# A nanobody against tRNA 2-thiouridine synthesizing protein B

The surface covered by this nanobody combined an acidic helix, neighbouring hydrophobic side chains, and several loops, including the start of the chain. It belonged to tRNA 2-thiouridine synthesizing protein B from Thalassotalea. All structures and binding effects here are model predictions, and none is an experimental finding.

Target sequence: MTTLHLIRDSVLINNTITLALTNLAPDDVIVLLDDGCYNVNQDFIKEIQIKVPYTQCFAIEPHMRARSLPTTNLNLISYSDLLDLLFNHNNVITWQ

Starting nanobody: QVQLVESGGGLVQAGGSLRLSCAASGFTSRFYILYWYRQAPGKEREWVAAINSLTDFTEYADSVKGRFTISRDNAKNTVYLQMNSLKPEDTAVYYCYVIQNEHYWGQGTQVTVSA

Predicted structure:
């Protein structure tokens, strides 16, 4: 069973986010949203990719654009796509 | 229940091409991530290519970049692996592997590349 990880805060501000790295399994799925989108500028993305491929890493496009963040090298998804991920996963962890 | 059926394997000369298919059934969501893996005799199974159903984002192993292309046909729930410029070292059983809420393996299809 795969776990959906919702990353809502920056690793620079919240040490709890670094615990997400220790709880990642190879088949887990990650979504960056809210201030968690700022993590695209950090080594946090590289650390995630050691454990799971980029194809399993998403960011909410409206949240990225609202923060003027670069949109390359991530799967950008809509709110509708996020709902599909939520409905598809029995295990969801929010890191904030 | 999700079922995965690979097809399109066979014997081909070096430099040739093959197109593998992974036909999926039993999905209850449009979300999935599909990987192609391969396993040569006496070796560990290795990742080859990946595609994401929500964004069509793709990734490839370094050993196949520029030669292999993964794509999908949403209407048929089928993912393809186009393999060009095949080499004898590409000889392996190729498996599709799908992640949804659970994970699933296909039974595999043999690809043999002769010198």
């Amino acid at each position: 069973m795969t776990t959906l990880h919702l990353i809502r805060d920056s690793v620079l501000i919240n040490n709890t986010i670094t615990l997400a790295l220790t709880n990642l399994a190879p088949d887990d799925v990650i979504v960056l949203l809210d201030d968690g989108c700022y993590n695209v500028n950090q080594d946090f993305i590289k650390e995630i990719q050691i454990k799971v491929p980029y194809t399993q890493c998403f960011a909410i496009e409206p949240h990225m654009r609202a923060r003027s963040l670069p949109t390359t090298n991530l799967n950008l998804i809509s709110y509708s796509d996020l709902l599909d991920l939520l409905f598809n996963h029995n295990n969801v962890i929010t890191w904030q | 229940q999700v079922q995965l059926v690979e097809s399109g394997g066979g014997l081909v000369q070096a430099g040739g091409s093959l197109r593998l298919s992974c036909a999926a059934s039993g999905f209850t969501s449009r979300f999935y991530i599909l990987y192609w893996y391969r396993q040569a005799p006496g070796k560990e199974r290795e990742w080859v290519a990946a595609i994401n159903s929500l964004t069509d984002f793709t990734e490839y192993a370094d050993s196949v970049k520029g030669r292999f292309t993964i794509s999908r046909d949403n209407a048929k729930n089928t993912v393809y692996l186009q393999m060009n410029s095949l080499k004898p070292e590409d000889t392996a059983v190729y498996y599709c592997y799908v992640i949804q809420n659970e994970h699933y393996w296909g039974q595999g299809t043999q690809v043999t590349v002769s010198a």

Residues are numbered sequentially along each chain, without an antibody numbering scheme. Every substitution was made in the binder, mostly in its recognition loops, CDR1 to CDR3. Each round modified, and was compared with, the best design so far, called the reference.

## Round 1: F31->Y

Binder F31, in CDR1, lay against target F58, L85, N88 and H89. With F31->Y, predicted binding improved, and the variant became the reference.

The tyrosine kept these partners except F58, which binder I33 picked up, while binder N101 gained a backbone hydrogen bond with target N88. The added hydroxyl made no evident bond, so the benefit may have come from these nearby adjustments.

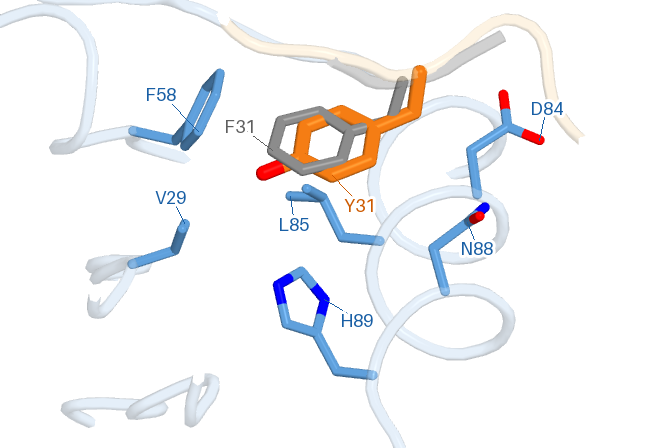
F31->Y near target F58, L85, N88 and H89, with the old side chain gray, the new one orange and target residues blue. Each close-up shows one of several predicted models, with close polar atoms joined by dashes; the text follows the consensus of the predictions, so the two can differ.

## Round 2: S29->G, R30->L, A50->E

In CDR1, S29 hydrogen-bonded to target N88, and R30 formed salt bridges with target D81 and D84. A50, in CDR2, touched target T55. The triple substitution ranked far worse.

No reliable binding pose emerged. Glycine and leucine could not supply those polar bonds to the helix, though the new glutamate may also have contributed.

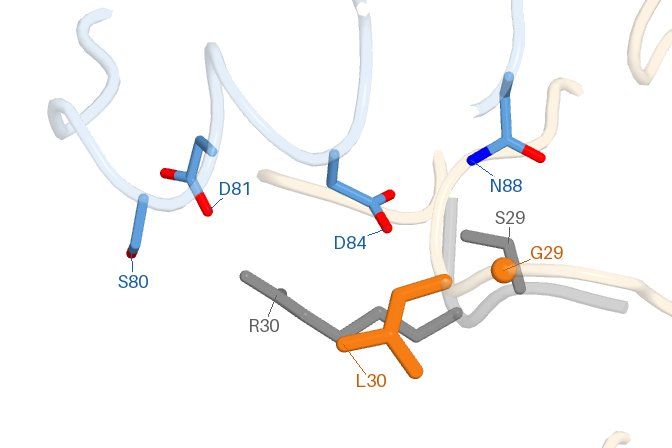
R30->L and S29->G beside target S80, D81, D84 and N88.

## Round 3: F57->N

The CDR2 ring of F57 rested on target Y54, T55, N73, L74 and N75. F57->N was strongly disfavored by the calculation.

The model could not place this binder with confidence. Asparagine's polar amide, with no methyl group or ring, probably made a poor cover for these loops.

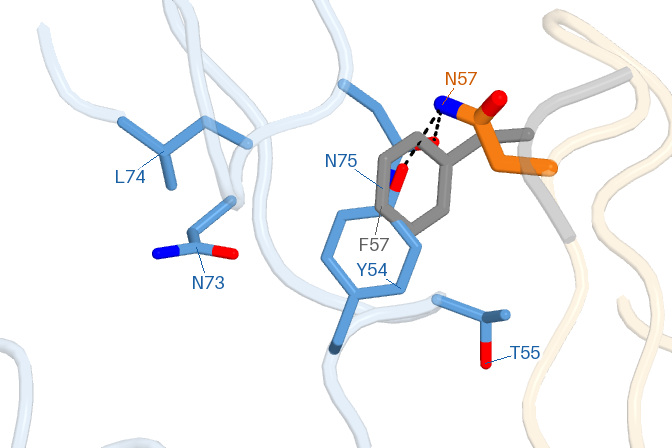
F57->N with target Y54, T55, N73, L74 and N75.

## Round 4: I99->L

I99, in CDR3, leaned on target D27. Changing it to leucine left predicted binding essentially unchanged, so the reference stayed.

Leucine also reached target T2 and Q56, but binder I33, Y35 and Y97 each lost some packing. The gains and losses plausibly cancelled.

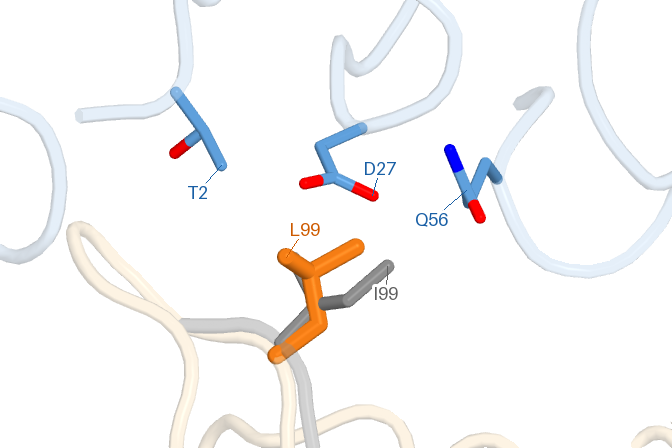
I99->L among target T2, D27 and Q56.

## Round 5: R30->S, Y31->F, E102->D

R30 paired with target D81 and D84, and Y31 contacted target L85, N88 and H89. E102, in CDR3, touched target M1 and hydrogen-bonded to its backbone. The modelled interaction became much weaker.

Serine made no lasting contact, phenylalanine lacked the contact with H89, and aspartate kept only the hydrogen bond. The missing salt bridges were a likely cause, although CDR3 also lost backbone bonds to target T2 and N88.

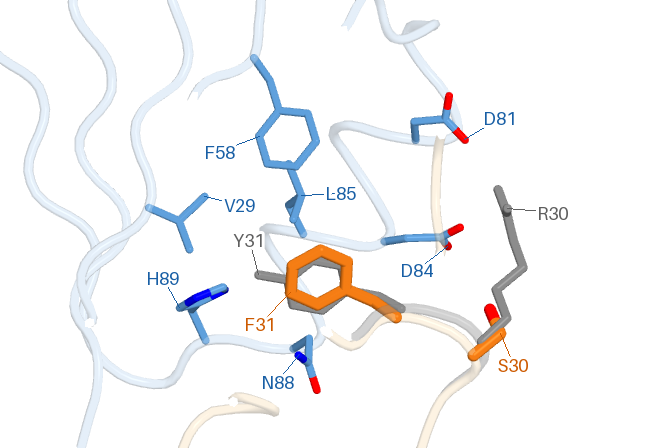
Y31->F and R30->S near target D81, D84, L85, N88 and H89.

## Round 6: L54->Y, I99->L, E102->N

L54, in CDR2, sat against target D81 and L85, while I99 met target D27 and E102 met target M1. This combination was a far poorer predicted binder.

Its pose was uncertain. Since I99->L alone had been neutral, suspicion fell on the bulkier tyrosine or the loss of charge beside the target's amino terminus.

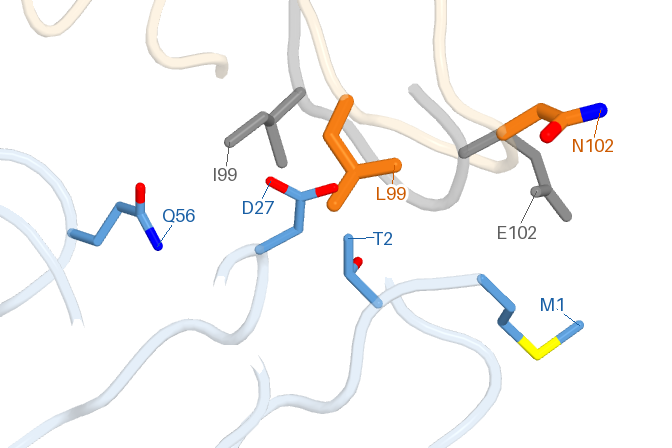
I99->L and E102->N, laid onto the reference pose, with target M1, T2, D27 and Q56.

## Round 7: N101->R

N101, in CDR3, made backbone hydrogen bonds with target T2 and N88, bonded to the backbone of target N90, and touched target H89. N101->R reduced predicted binding.

Arginine found hydrogen bonds to target N90 and the backbone of F87, but the links to T2 disappeared. Binder Q100 and E102 also lost their bonds to target T2 and M1. The long side chain apparently displaced a loop that had fitted closely.

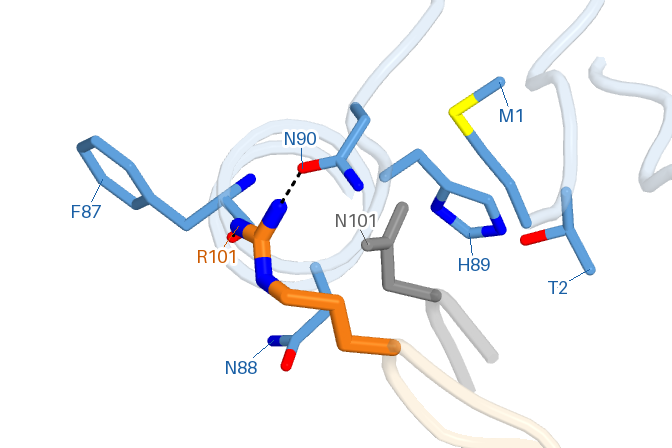
N101->R with target M1, T2, F87, N88, H89 and N90.

## Round 8: R30->K, Y35->F, E59->K

Besides the salt bridges of R30, this round involved Y35 in CDR1, hydrogen-bonded to target T55 and Q56, and E59 in CDR2, bonded to the backbone of target Y54 and T55. The variant ranked much worse.

No dependable complex was predicted. Lysine kept the charge at 30 without arginine's broad bonding group, position 35 lost its hydroxyl, and position 59 reversed charge. Any of these could have mattered.

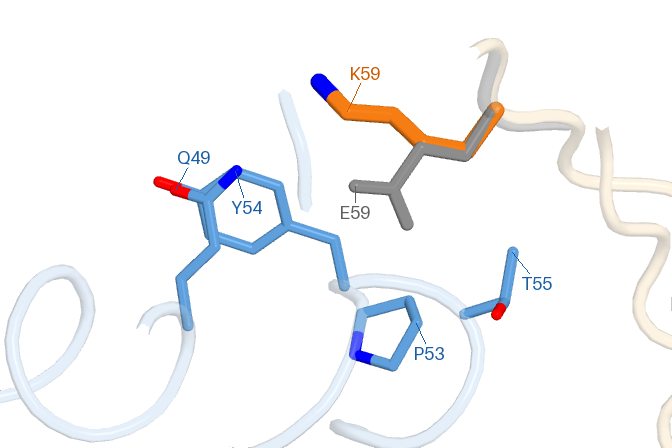
E59->K, overlaid on the reference pose, near target P53, Y54 and T55.

## Round 9: T28->L, S29->N, Y31->F

In CDR1, T28 only grazed target N88, S29 hydrogen-bonded to it, and Y31 lay on target L85, N88 and H89. Predicted binding fell sharply.

Leucine found no stable partner, asparagine kept the bond to N88, and phenylalanine traded N88 for target V29 and F58. Binder I33 and F57 lost some packing, but the contacts did not explain so large a decline.

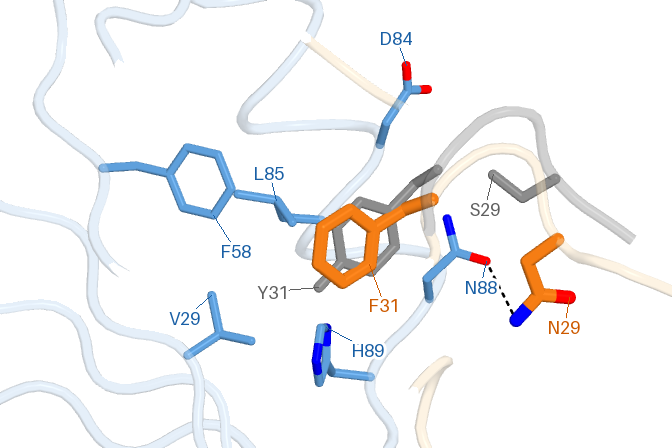
Y31->F and S29->N with target V29, F58, L85, N88 and H89.

## Round 10: Y31->P

The ring of Y31 covered target L85, N88 and H89. Proline in its place gave a far poorer predicted binder.

The model found no convincing pose. Proline removes the aromatic surface and restricts the backbone, and either change could have disrupted CDR1.

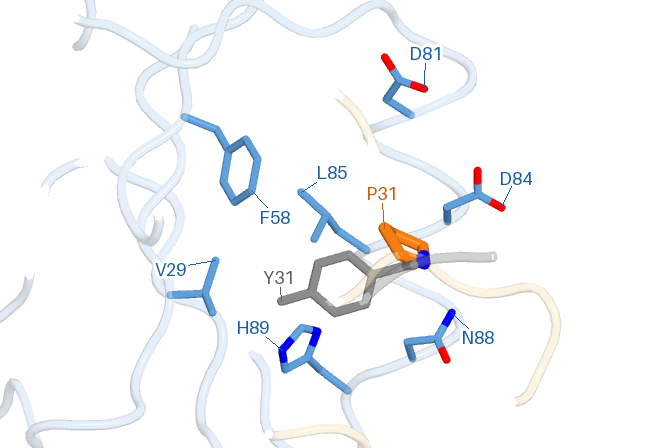
Y31->P, placed on the reference pose, facing target L85, N88 and H89.

## Round 11: S29->T, Y31->F, H103->V

S29 bonded to target N88, Y31 rested beside it on target L85 and H89, and H103, in CDR3, hydrogen-bonded to target D27. The modelled interaction became much stronger, and this design took over as the reference.

Threonine kept the hydrogen bond and added packing on target F87 and N88, plausibly through its extra methyl group. Phenylalanine extended the ring's contacts to target V29 and F58, valine packed against D27, and binder L54 reached target I77. Better nonpolar contact probably helped, but no single substitution could be credited. Y31->F had also appeared in much poorer variants.

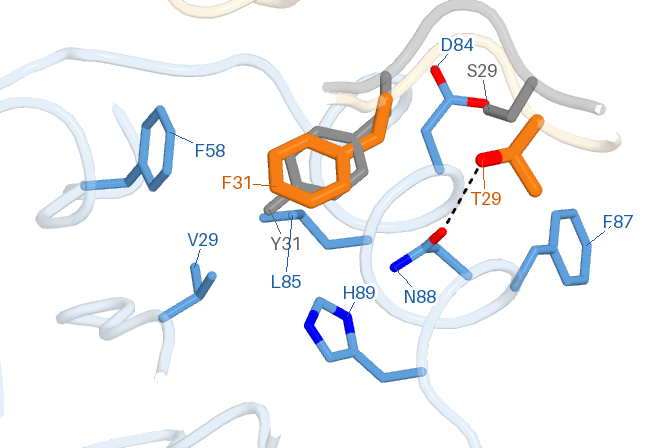
Y31->F and S29->T against target V29, F58, L85, F87, N88 and H89.

## Round 12: F31->Y, F57->Y, Y97->S

F31 now occupied the patch around target V29, F58 and L85, and F57 lay on target Y54, T55 and N75. Y97, in CDR3, touched and hydrogen-bonded to target D27. The calculation heavily disfavored this set.

The binder's placement became unreliable. Tyrosine at 31 had been accommodated before, which pointed toward the new hydroxyl at 57 or a serine too short to reach D27.

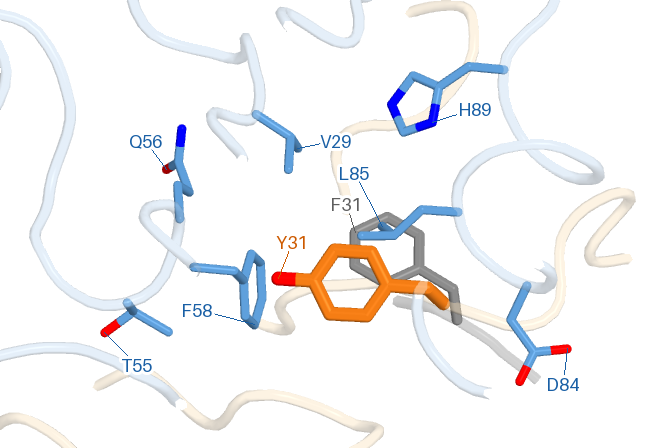
F31->Y, superimposed on the reference pose, with target V29, F58, L85 and H89.

## Round 13: R30->F, A50->R, L54->M

R30 engaged target D81 and D84, A50 just brushed target T55, and L54 nestled against target F58, I77, D81 and L85. Predicted binding was greatly reduced.

No pose could be trusted. Phenylalanine could not pair with the aspartates, and arginine may have crowded position 50. Methionine's own effect remained unknown.

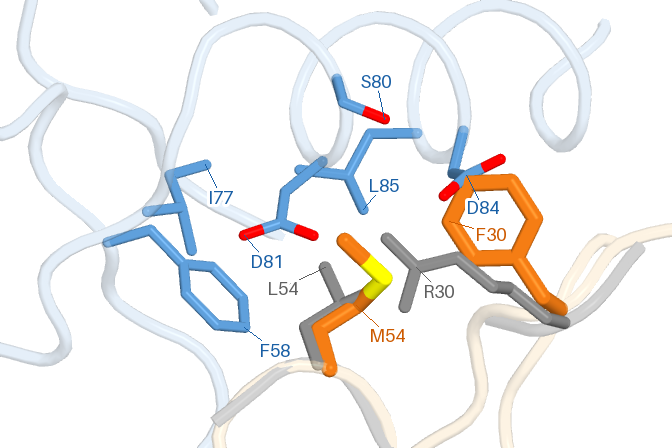
L54->M and R30->F, laid onto the reference pose, with target F58, I77, D81, D84 and L85.

## Round 14: N52->F

N52, in CDR2, touched target F58. N52->F ranked about level with the reference and was not kept.

The ring contacted both F58 and target I77, while binder L54 lost I77 and other neighbours shifted. The larger side chain seemed mainly to redistribute existing packing.

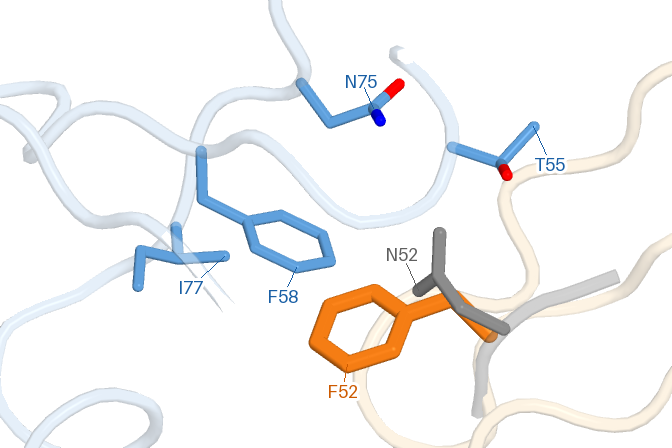
N52->F near target T55, F58, N75 and I77.

## Round 15: R30->I, I33->L, L54->Y

R30 held the helix aspartates, I33 in CDR1 lay on target T55 and Q56, and L54 met target F58, I77, D81 and L85. The variant ranked far worse.

Its binding pose was unresolved. Both removal of R30 and tyrosine at 54 had accompanied earlier large losses, so the leucine at 33 could not be judged.

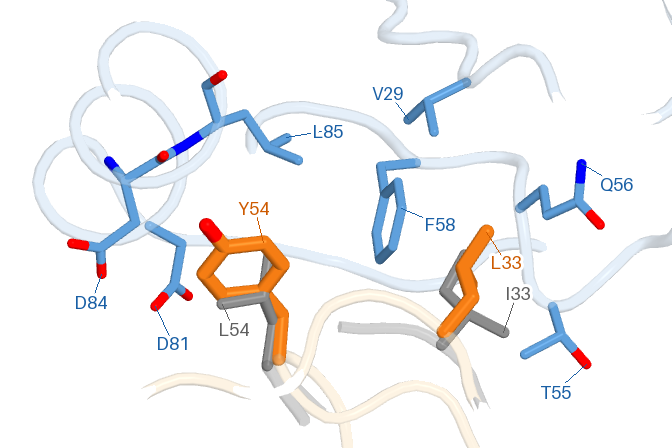
L54->Y and I33->L, overlaid on the reference pose, with target T55, Q56, F58, D81 and L85.

## Round 16: F57->T

F57 covered target Y54, T55 and N75. With threonine there, predicted binding was about the same, and the reference stood.

Threonine packed on Y54 and N75 and hydrogen-bonded to N75, a bond that binder T55 gave up. A ring was therefore dispensable in this design. Threonine's methyl group may have supplied packing that asparagine could not, though round 3 used a different reference.

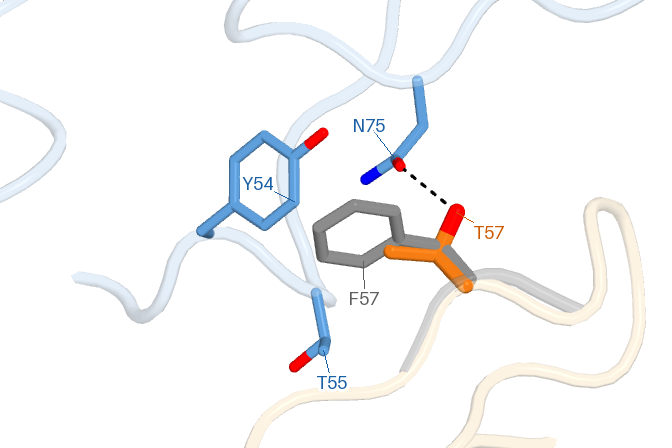
F57->T beside target Y54, T55 and N75.

## Round 17: F57->L, Q100->K, E102->D

F57 lay on target Y54, T55 and N75. In CDR3, the backbone of Q100 bonded to target T2, and E102 engaged target M1. Together the substitutions were favored by the calculation, giving a new reference.

Leucine retained Y54 and T55, aspartate kept its hold on M1, and the backbone of K100 bonded to target N88 as well as T2. Binder R30 and F31 gained backbone bonds to target D84, and R30 also reached the backbone of target S80. Despite some contacts lost elsewhere, closer seating against the helix may explain the gain, which could not be assigned to one substitution.

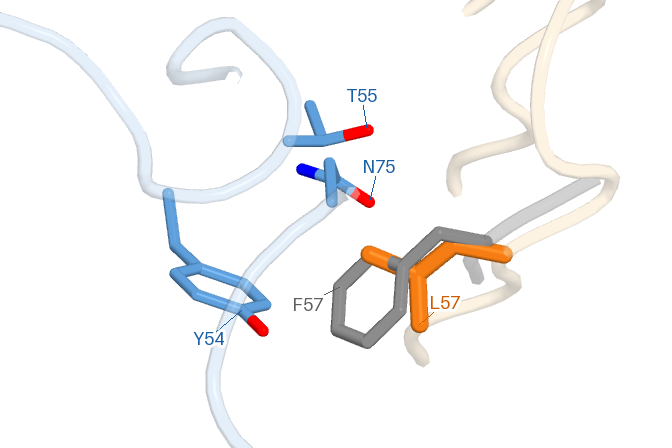
F57->L with target Y54, T55 and N75.

## Round 18: Y97->N

Y97 hydrogen-bonded to target D27. Y97->N made the modelled interaction far weaker.

The model no longer settled on a pose. Asparagine can donate a hydrogen bond but, like serine in round 12, probably lacked the reach and bulk needed here.

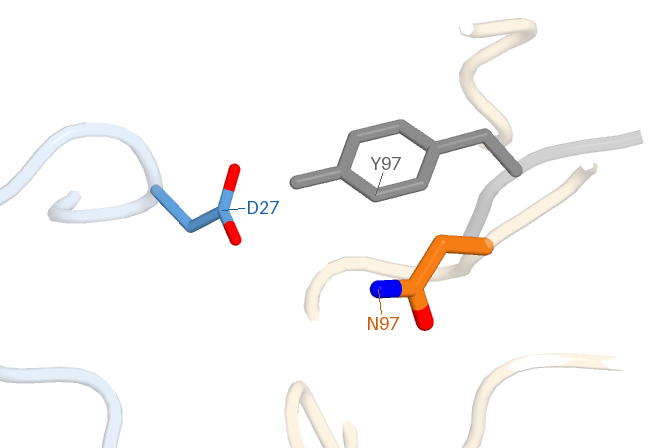
Y97->N beside target D27.

## The final design and the target's preferences

The best design came from round 17. It ranked far better than the start and had a confidently predicted interface. It carried S29->T, F57->L, Q100->K, E102->D and H103->V, with position 31 back at phenylalanine.

Final nanobody: QVQLVESGGGLVQAGGSLRLSCAASGFTTRFYILYWYRQAPGKEREWVAAINSLTDLTEYADSVKGRFTISRDNAKNTVYLQMNSLKPEDTAVYYCYVIKNDVYWGQGTQVTVSA

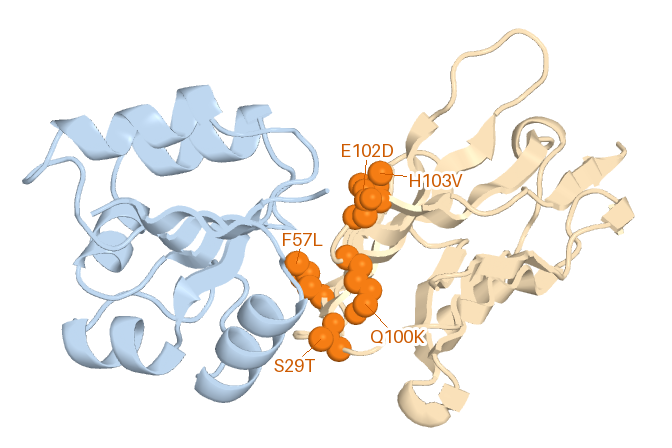
The final complex, with the target pale blue, the binder pale orange and side chains differing from the start as orange spheres.

Along the target helix, the predictions favored an aromatic ring at binder position 31, over target L85 and H89, and arginine at 30, facing target D81 and D84. Every variant lacking that arginine ranked far worse, although each carried other changes. The best design also used threonine at 29 against target F87 and N88, and leucine at 54 against target F58 and I77.

Along the target loops, the predictions favored tyrosine at binder position 97 for target D27, and a compact asparagine at 101, whose backbone bonded to target T2. An acidic residue at 102 engaged target M1, while binder I33 and Y35 remained against target T55 and Q56. Position 57 accepted phenylalanine, threonine or leucine, each offering nonpolar surface to target Y54.

The clearest things to avoid, each disfavored by the calculation as a single substitution, were proline at binder position 31, asparagine at 57 or 97, and arginine at 101.